The target is the phosphocarrier protein HPr from Fusobacteriales.

Target sequence: MEVKEVIITNKNGLHTRPGNVFVNLAKTFNSKVEVENGNGKKVKGTSLLKLLSLGIKEGATVKVYTDGIDETEALEQLTQYLIKMED

Starting binder sequence: MDELIVKVANIFDNEFKLYLDKDGIYILKAKEDEDEVTIALSKPVGKSVKLFLEKYKEGREKEVKPKFLKLFLDEVAKKDKEKYNIFKNIFEEV

Co-folded model of the target and the binder:
Amino acid sequence: MEVKEVIITNKNGLHTRPGNVFVNLAKTFNSKVEVENGNGKKVKGTSLLKLLSLGIKEGATVKVYTDGIDETEALEQLTQYLIKMED
Amino acid sequence: MDELIVKVANIFDNEFKLYLDKDGIYILKAKEDEDEVTIALSKPVGKSVKLFLEKYKEGREKEVKPKFLKLFLDEVAKKDKEKYNIFKNIFEEV
């Protein structure tokens, strides 16, 4: 299992459109993906509804967890997306 | 027992269904794969949701979106903060 903490700099946060891109990217890996907000709520990273429930806004710290055969590549790609995403 | 009032097959890969139960309470369901979110709504707000979803099916949701967002999100915010985050993000981006 791998984990990385990132800070969201997108001014609209992790909202619907980038959230849907993240979910679809997460689905391409052979690892379990989870996302945790700054309040400790952890949800599966392959559900847009659950991801949006976290209320992740600009400046939020989030943790991404990956657990599986491609966990290292998944963590790198998913966290790089979160770092680079812009509206 | 609940009557299906309107269904929209795809808003950001989510199916939206609005039901009216036997007691006159509107119930909105959003579903994606195995995940589902539901919220019970007052009659005035439920009617606003009905109109918005009907207009969305016609490609005319912008005609009613500002009023719908205000009524719906004001009520959802009082009921459930996590559902507010979900519905606010989805419907504002429609």
């Amino acid at each position: 299992m791998e984990v990385k903490e990132v800070i969201i700099t997108n001014k609209n946060g992790l909202h619907t459109r980038p959230g849907n891109v993240f979910v679809n990217l997460a689905k391409t890996f052979n690892s379990k993906v989870e996302v945790e907000n700054g309040n400790g709520k952890k949800v599966k990273g392959t559900s847009l509804l659950k991801l949006l429930s976290l209320g992740i806004k600009e400046g939020a710290t989030v943790k991404v967890y990956t657990d599986g055969i491609d966990e290292t590549e998944a963590l790198e790609q998913l966290t790089q997306y979160l770092i680079k995403m812009e509206d | 027992m609940d009557e299906l009032i309107v269904k929209v097959a795809n808003i950001f890969d989510n199916e939206f269904k609005l039901y009216l139960d036997k007691d006159g309470i509107y119930i909105l369901k959003a579903k994606e794969d195995e995940d589902e979110v539901t919220i019970a709504l007052s009659k005035p707000v439920g009617k606003s949701v009905k109109l918005f979803l009907e207009k969305y099916k016609e490609g005319r949701e912008k005609e009613v979106k500002p009023k719908f967002l205000k009524l719906f999100l004001d009520e959802v915010a009082k009921k459930d903060k996590e559902k507010y985050n979900i519905f606010k993000n989805i419907f504002e981006e429609v």

Every structure and every effect on binding described here comes from computational prediction, not from measurement.

For the E32→D variant, we'd expect stronger binding than for the starting design. In a binder loop, E32 rests against the target's S47, L48 and L49 and hydrogen bonds to the backbone of both leucines. Aspartate keeps those bonds and adds one to S47, while giving up some contact with L48. The binder's A30 also meets target L49, and its E34 reaches target T46. The shorter acid probably lets the loop sit closer, and this variant becomes the baseline.

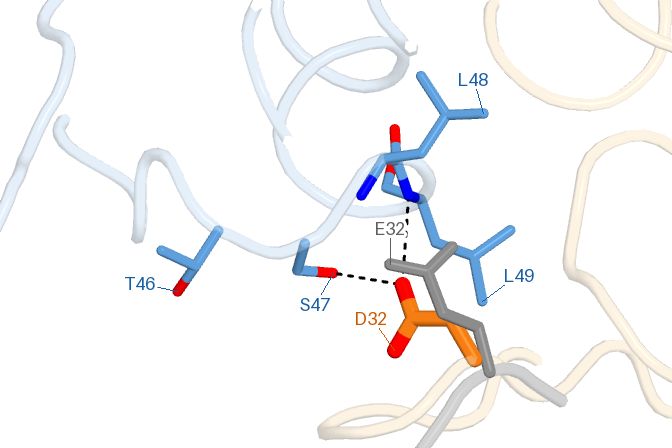
E32→D beside target T46, S47, L48 and L49, with the old side chain in gray, the new one in orange and target residues in blue. Each close-up shows one of several predicted models, with close polar atoms joined by dashes; the text counts only contacts that most of the models share.

Next is E93→L, and binding to the target drops in the model. E93, on the binder's third helix, hydrogen bonds to the target's H15 and T16 and to the backbone of T16 and R17. Leucine has no polar atoms in its side chain and merely leans on T16. Losing that network is the likely cost, so E93 stays.

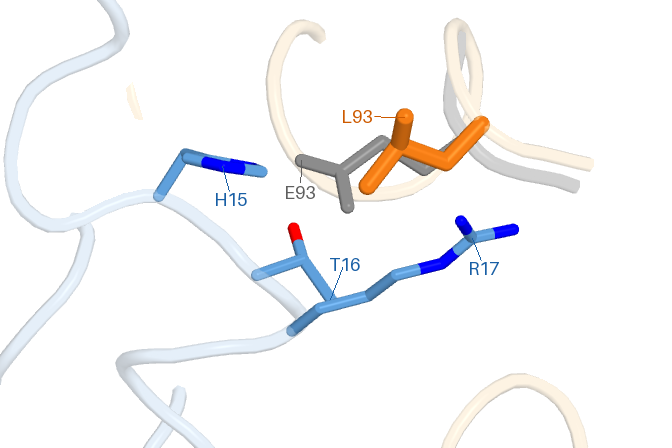
E93→L with target H15, T16 and R17.

The predicted affinity of the N89→H variant comes out behind the baseline. One helical turn before E93, N89 lies against the target's H15 and L52, and its main chain hydrogen bonds to T16. Histidine does all the same things, so the contacts don't explain the loss, though the bulkier ring may fit less comfortably.

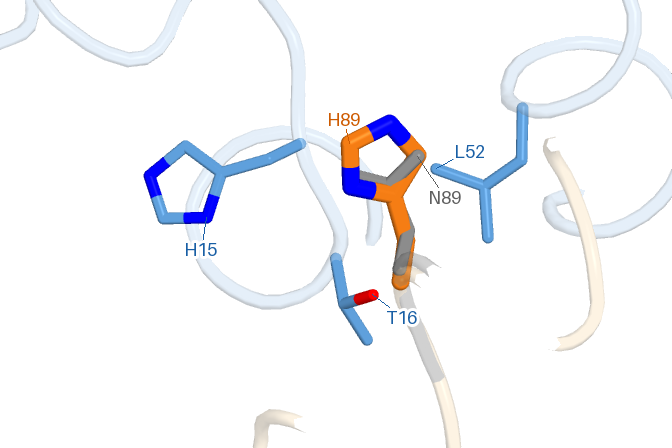
N89→H with target H15, T16 and L52.

With E93→I, the binder is predicted to underperform the baseline. Like leucine, isoleucine touches only target T16 and forfeits the glutamate's hydrogen bonds. Elsewhere, binder D35 pairs with target K44 and binder N85 engages target S53, but these gains apparently can't make up the difference.

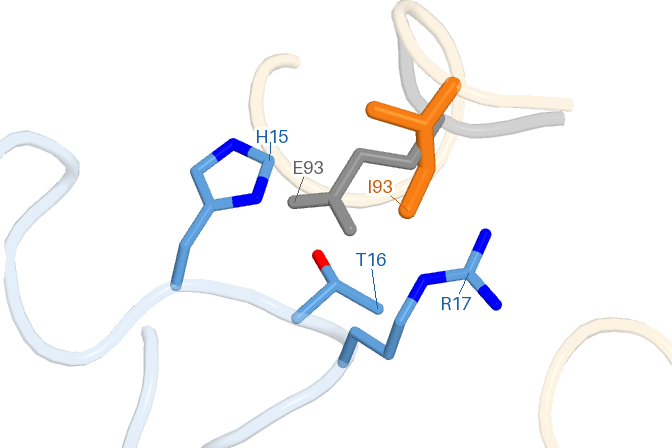
E93→I with target H15, T16 and R17.

With N89→K applied, binding is expected to be sharply reduced. The asparagine sat between target H15 and L52, whereas the model can't place the lysine variant reliably, so there are no new contacts to interpret. A long, charged side chain may be hard to accommodate here.

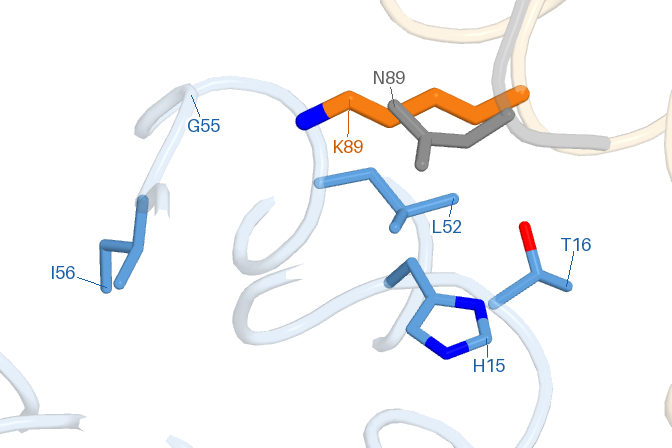
N89→K with target H15, T16, L52, G55 and I56.

For the E34→Q variant, we'd expect binding on par with the baseline. In the binder loop, E34 forms a salt bridge with target K44 and both touches and hydrogen bonds to T46. Glutamine loses the salt bridge but keeps the T46 interactions and adds a bond to that residue's backbone. Meanwhile, the binder's neighboring D35 takes over K44, which may be why the charge is dispensable. The baseline keeps E34.

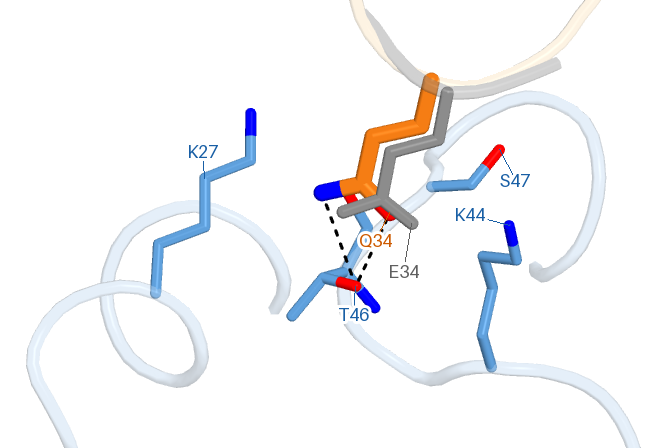
E34→Q with target K27, K44, T46 and S47.

On trying D32→V, modelled binding drops. Valine rests against the target's L48 and L49 but can't make the aspartate's hydrogen bonds to S47 and the leucine backbone. The binder's N14 and A30 also lose touch with L49. Although the nearby target side chains are greasy, what this position seems to need is a partner for their backbone NH groups.

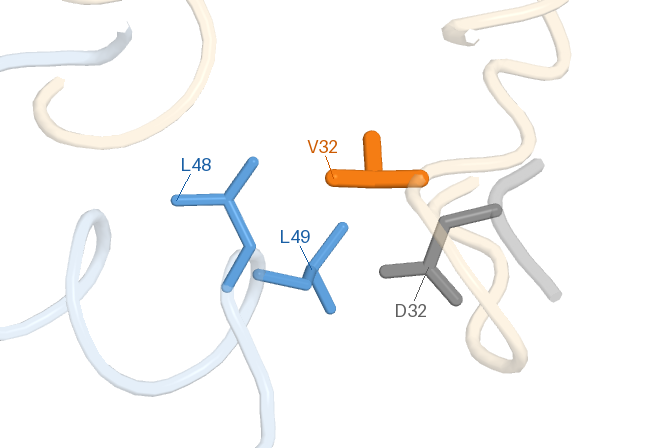
D32→V, with the old binder laid onto the new pose, beside target L48 and L49.

The computed affinity of the E34→L variant falls behind the baseline. Leucine lies against target T46 and S47, with neither the K44 salt bridge nor the hydrogen bond to T46. Since glutamine is tolerated, hydrogen bonding probably matters more at this position than charge does.

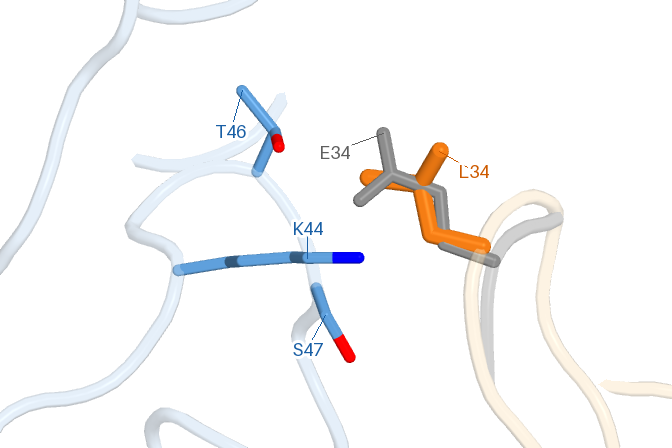
E34→L with target K44, T46 and S47.

With N89→S, the binder outperforms the baseline in the prediction. Serine gives up contact with target H15 but keeps L52 and the main-chain bond to T16, and its hydroxyl adds hydrogen bonds to T16's side chain and backbone. Binder D35 and N85 also engage target K44 and S53, but they did so in variants that brought no gain. The small hydroxyl-bearing side chain is therefore the likelier cause, and S89 joins D32 in the baseline.

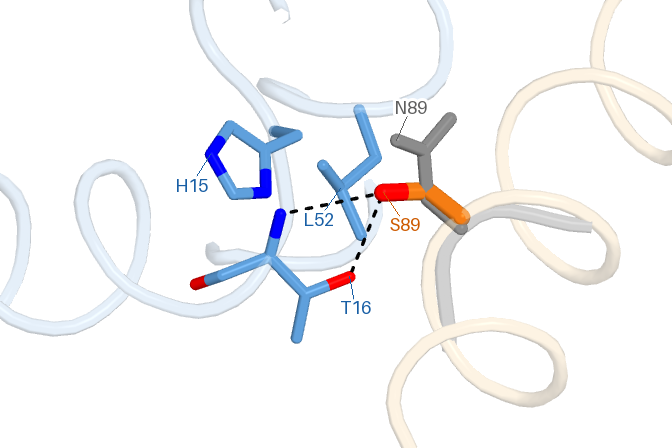
N89→S with target H15, T16 and L52.

With E93→F applied, predicted binding is reduced. The ring lies against target N12 and H15, and the residue's main chain bonds to R17, but the glutamate's side-chain hydrogen bonds are gone. Across the interface, binder D32 also loses its bond to target S47. An aromatic group seems no better able than an aliphatic one to replace the carboxylate.

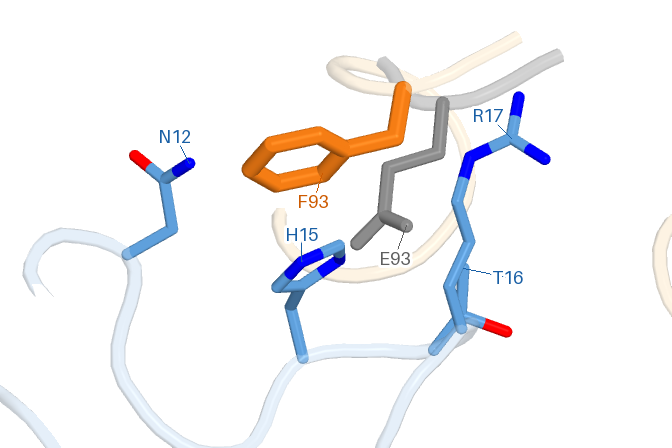
E93→F with target N12, H15, T16 and R17.

For the A30→G variant, we'd expect much weaker binding than the baseline's. A30, on the binder's third strand, sets its methyl group against target L49, and glycine hardly reaches that leucine. Binder N14 loses L49 too, and binder D32 is no longer snug against S47. That is a large penalty for one methyl, so glycine's flexibility may also be loosening the strand that leads into the binding loop.

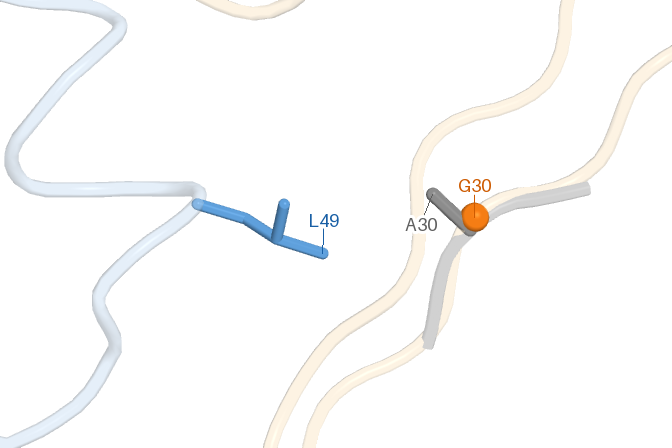
A30→G with target L49.

On trying I86→T, binding to the target rises in the model. On the third helix, I86 makes nonpolar contact with the target's L49, L52 and S53. Threonine still touches both leucines and now hydrogen bonds to the backbone of L49 and S53, while binder D35 settles against target S47. It plausibly suits this spot because it offers a methyl to the leucines and a hydroxyl to the backbone. The baseline now carries D32, T86 and S89.

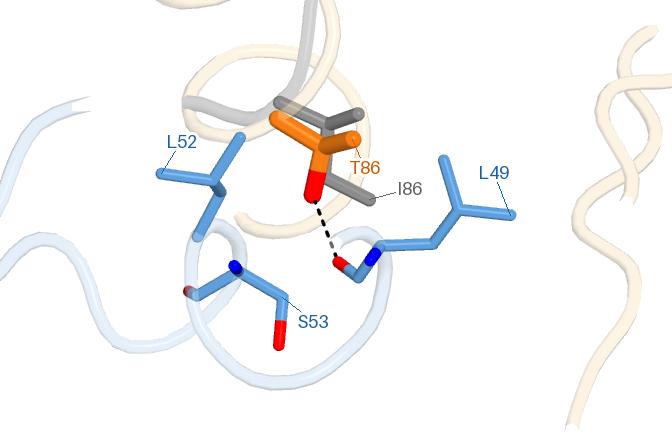
I86→T with target L49, L52 and S53.

The predicted affinity of the S89→R variant comes out far behind the baseline. Arginine reaches the backbone of target N12 and touches H15 and L52, but of the bonds to T16, only the one from the binder's main chain survives. As with lysine, a long positive side chain looks poorly suited to this site.

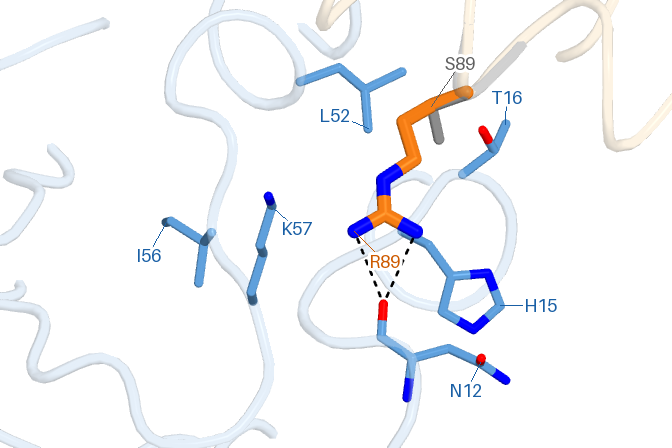
S89→R with target N12, H15, T16, L52, I56 and K57.

With D32→W, the binder is predicted to underperform the baseline by a wide margin. The model finds no dependable binding arrangement, so any explanation is tentative. Tryptophan can't reproduce the aspartate's hydrogen bonds to target S47, L48 and L49, and it is probably too big for a site where even glutamate does less well.

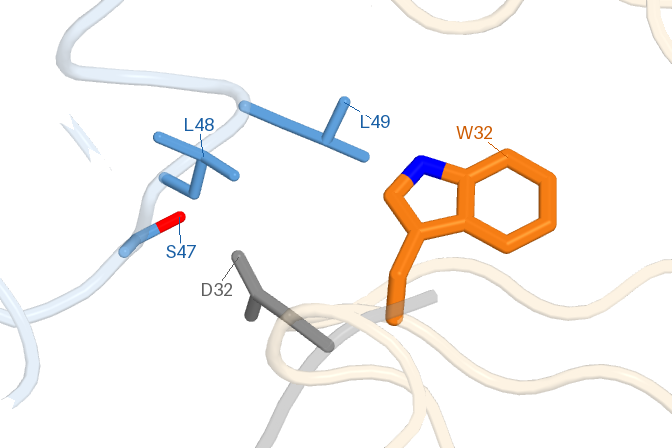
D32→W with target S47, L48 and L49.

With D33→K applied, binding is expected to be reduced. D33, in the binder loop, forms a salt bridge with target K27. Lysine puts like charges near each other and finds no lasting partner on the target. The binder's adjacent D32 also loses its bond to the L49 backbone, so the reversal may cost more than the ion pair alone.

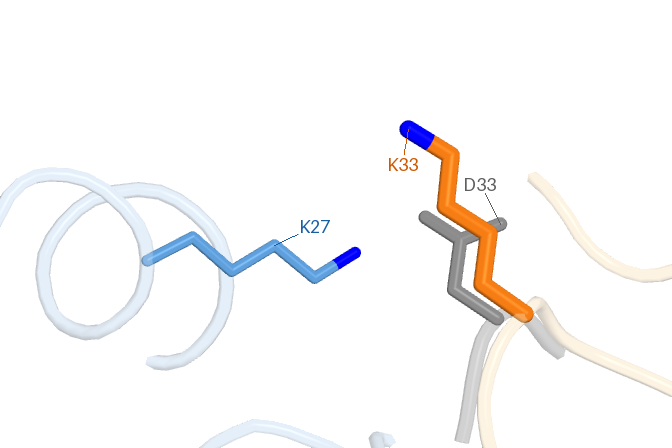
D33→K with target K27.

For the K31→Y variant, we'd expect binding about equal to the baseline's. This position on the third strand only grazes target L49, whether it holds lysine or tyrosine. Binder D35 loses some contact with target S47, to no apparent effect. The side chain at 31 seems peripheral to the interface, and K31 is kept.

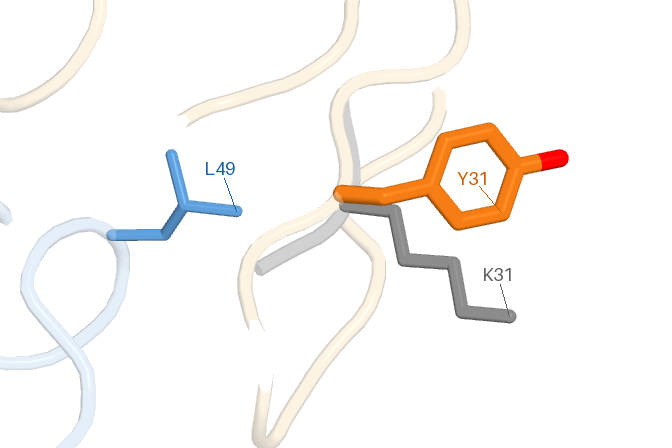
K31→Y with target L49.

On trying I90→L, modelled binding drops. Both isomers, on the binder's third helix, rest against target L52 and hydrogen bond to T16 through their main chain. The contacts offer no explanation, although a subtle difference in shape could matter. I90 stays.

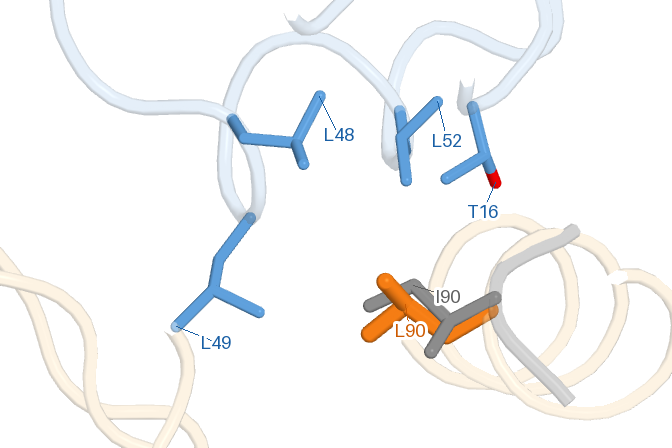
I90→L with target T16, L48, L49 and L52.

The computed affinity of the S89→D variant comes out far behind the baseline. Aspartate touches target H15 and L52 and keeps the main-chain bond to T16, but loses the bonds that the serine hydroxyl made. Binder E93 gains a salt bridge with target R17, which doesn't rescue the variant. Asparagine lacked those hydroxyl bonds too, so the size of the loss may also reflect the cost of tucking a charge beside L52.

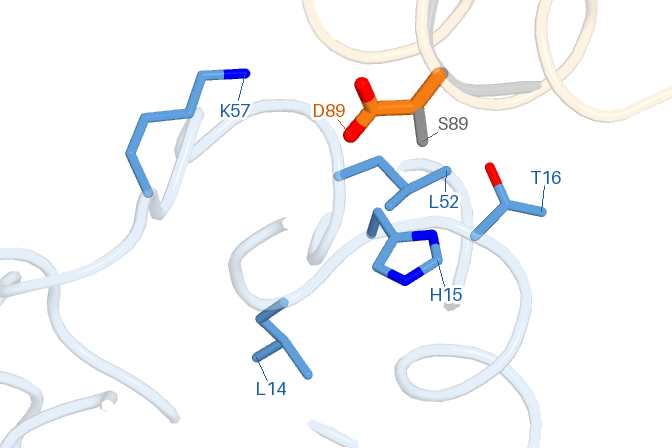
S89→D with target L14, H15, T16, L52 and K57.

The best design overall combines E32→D, I86→T and N89→S. It is predicted to bind much more strongly than the starting design, and its interface is modelled with confidence.

Final binder sequence: MDELIVKVANIFDNEFKLYLDKDGIYILKAKDDEDEVTIALSKPVGKSVKLFLEKYKEGREKEVKPKFLKLFLDEVAKKDKEKYNTFKSIFEEV

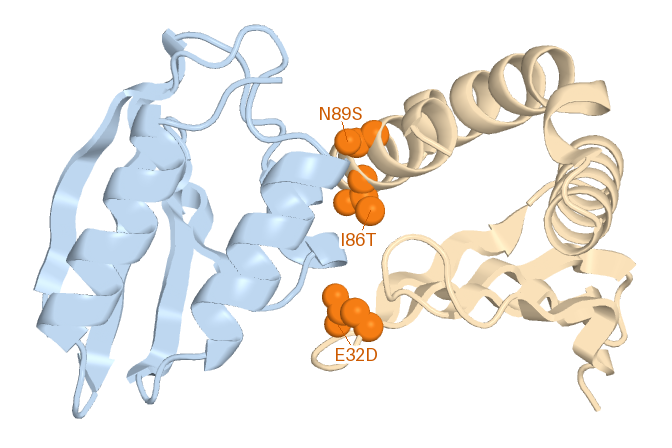
The whole final complex, with the target in pale blue, the binder in pale orange and the side chains that differ from the start as orange spheres.

For this target, the predictions favor short polar side chains that reach its backbone, alongside close nonpolar contact with its L49 and L52. In the binder loop, that means aspartate at 32, bonding to target S47 and the backbone of L48 and L49. Position 33 does better with an acid facing target K27, and 34 with a hydrogen-bonding residue, either glutamate or glutamine, near target K44 and T46. Just before the loop, alanine at 30 supplies a methyl against target L49, while 31 tolerates a very different side chain.

On the binder's third helix, the predictions favor threonine at 86 against target L49, L52 and S53, serine at 89 for target T16, and isoleucine at 90 against target L52. Glutamate at 93 completes the set by bonding to the target's H15, T16 and the R17 backbone. The binder's F12, D13, N14, D35, V37, E82 and N85 also touch the target, but no variant tests what they need.

The models argue against hydrophobic replacements at binder positions 32, 34 and 93, bulky or charged residues at 89, lysine at 33, glycine at 30 and leucine at 90. Where a polar side chain already hydrogen bonds to this target, trading it for a greasy one consistently lowers predicted binding.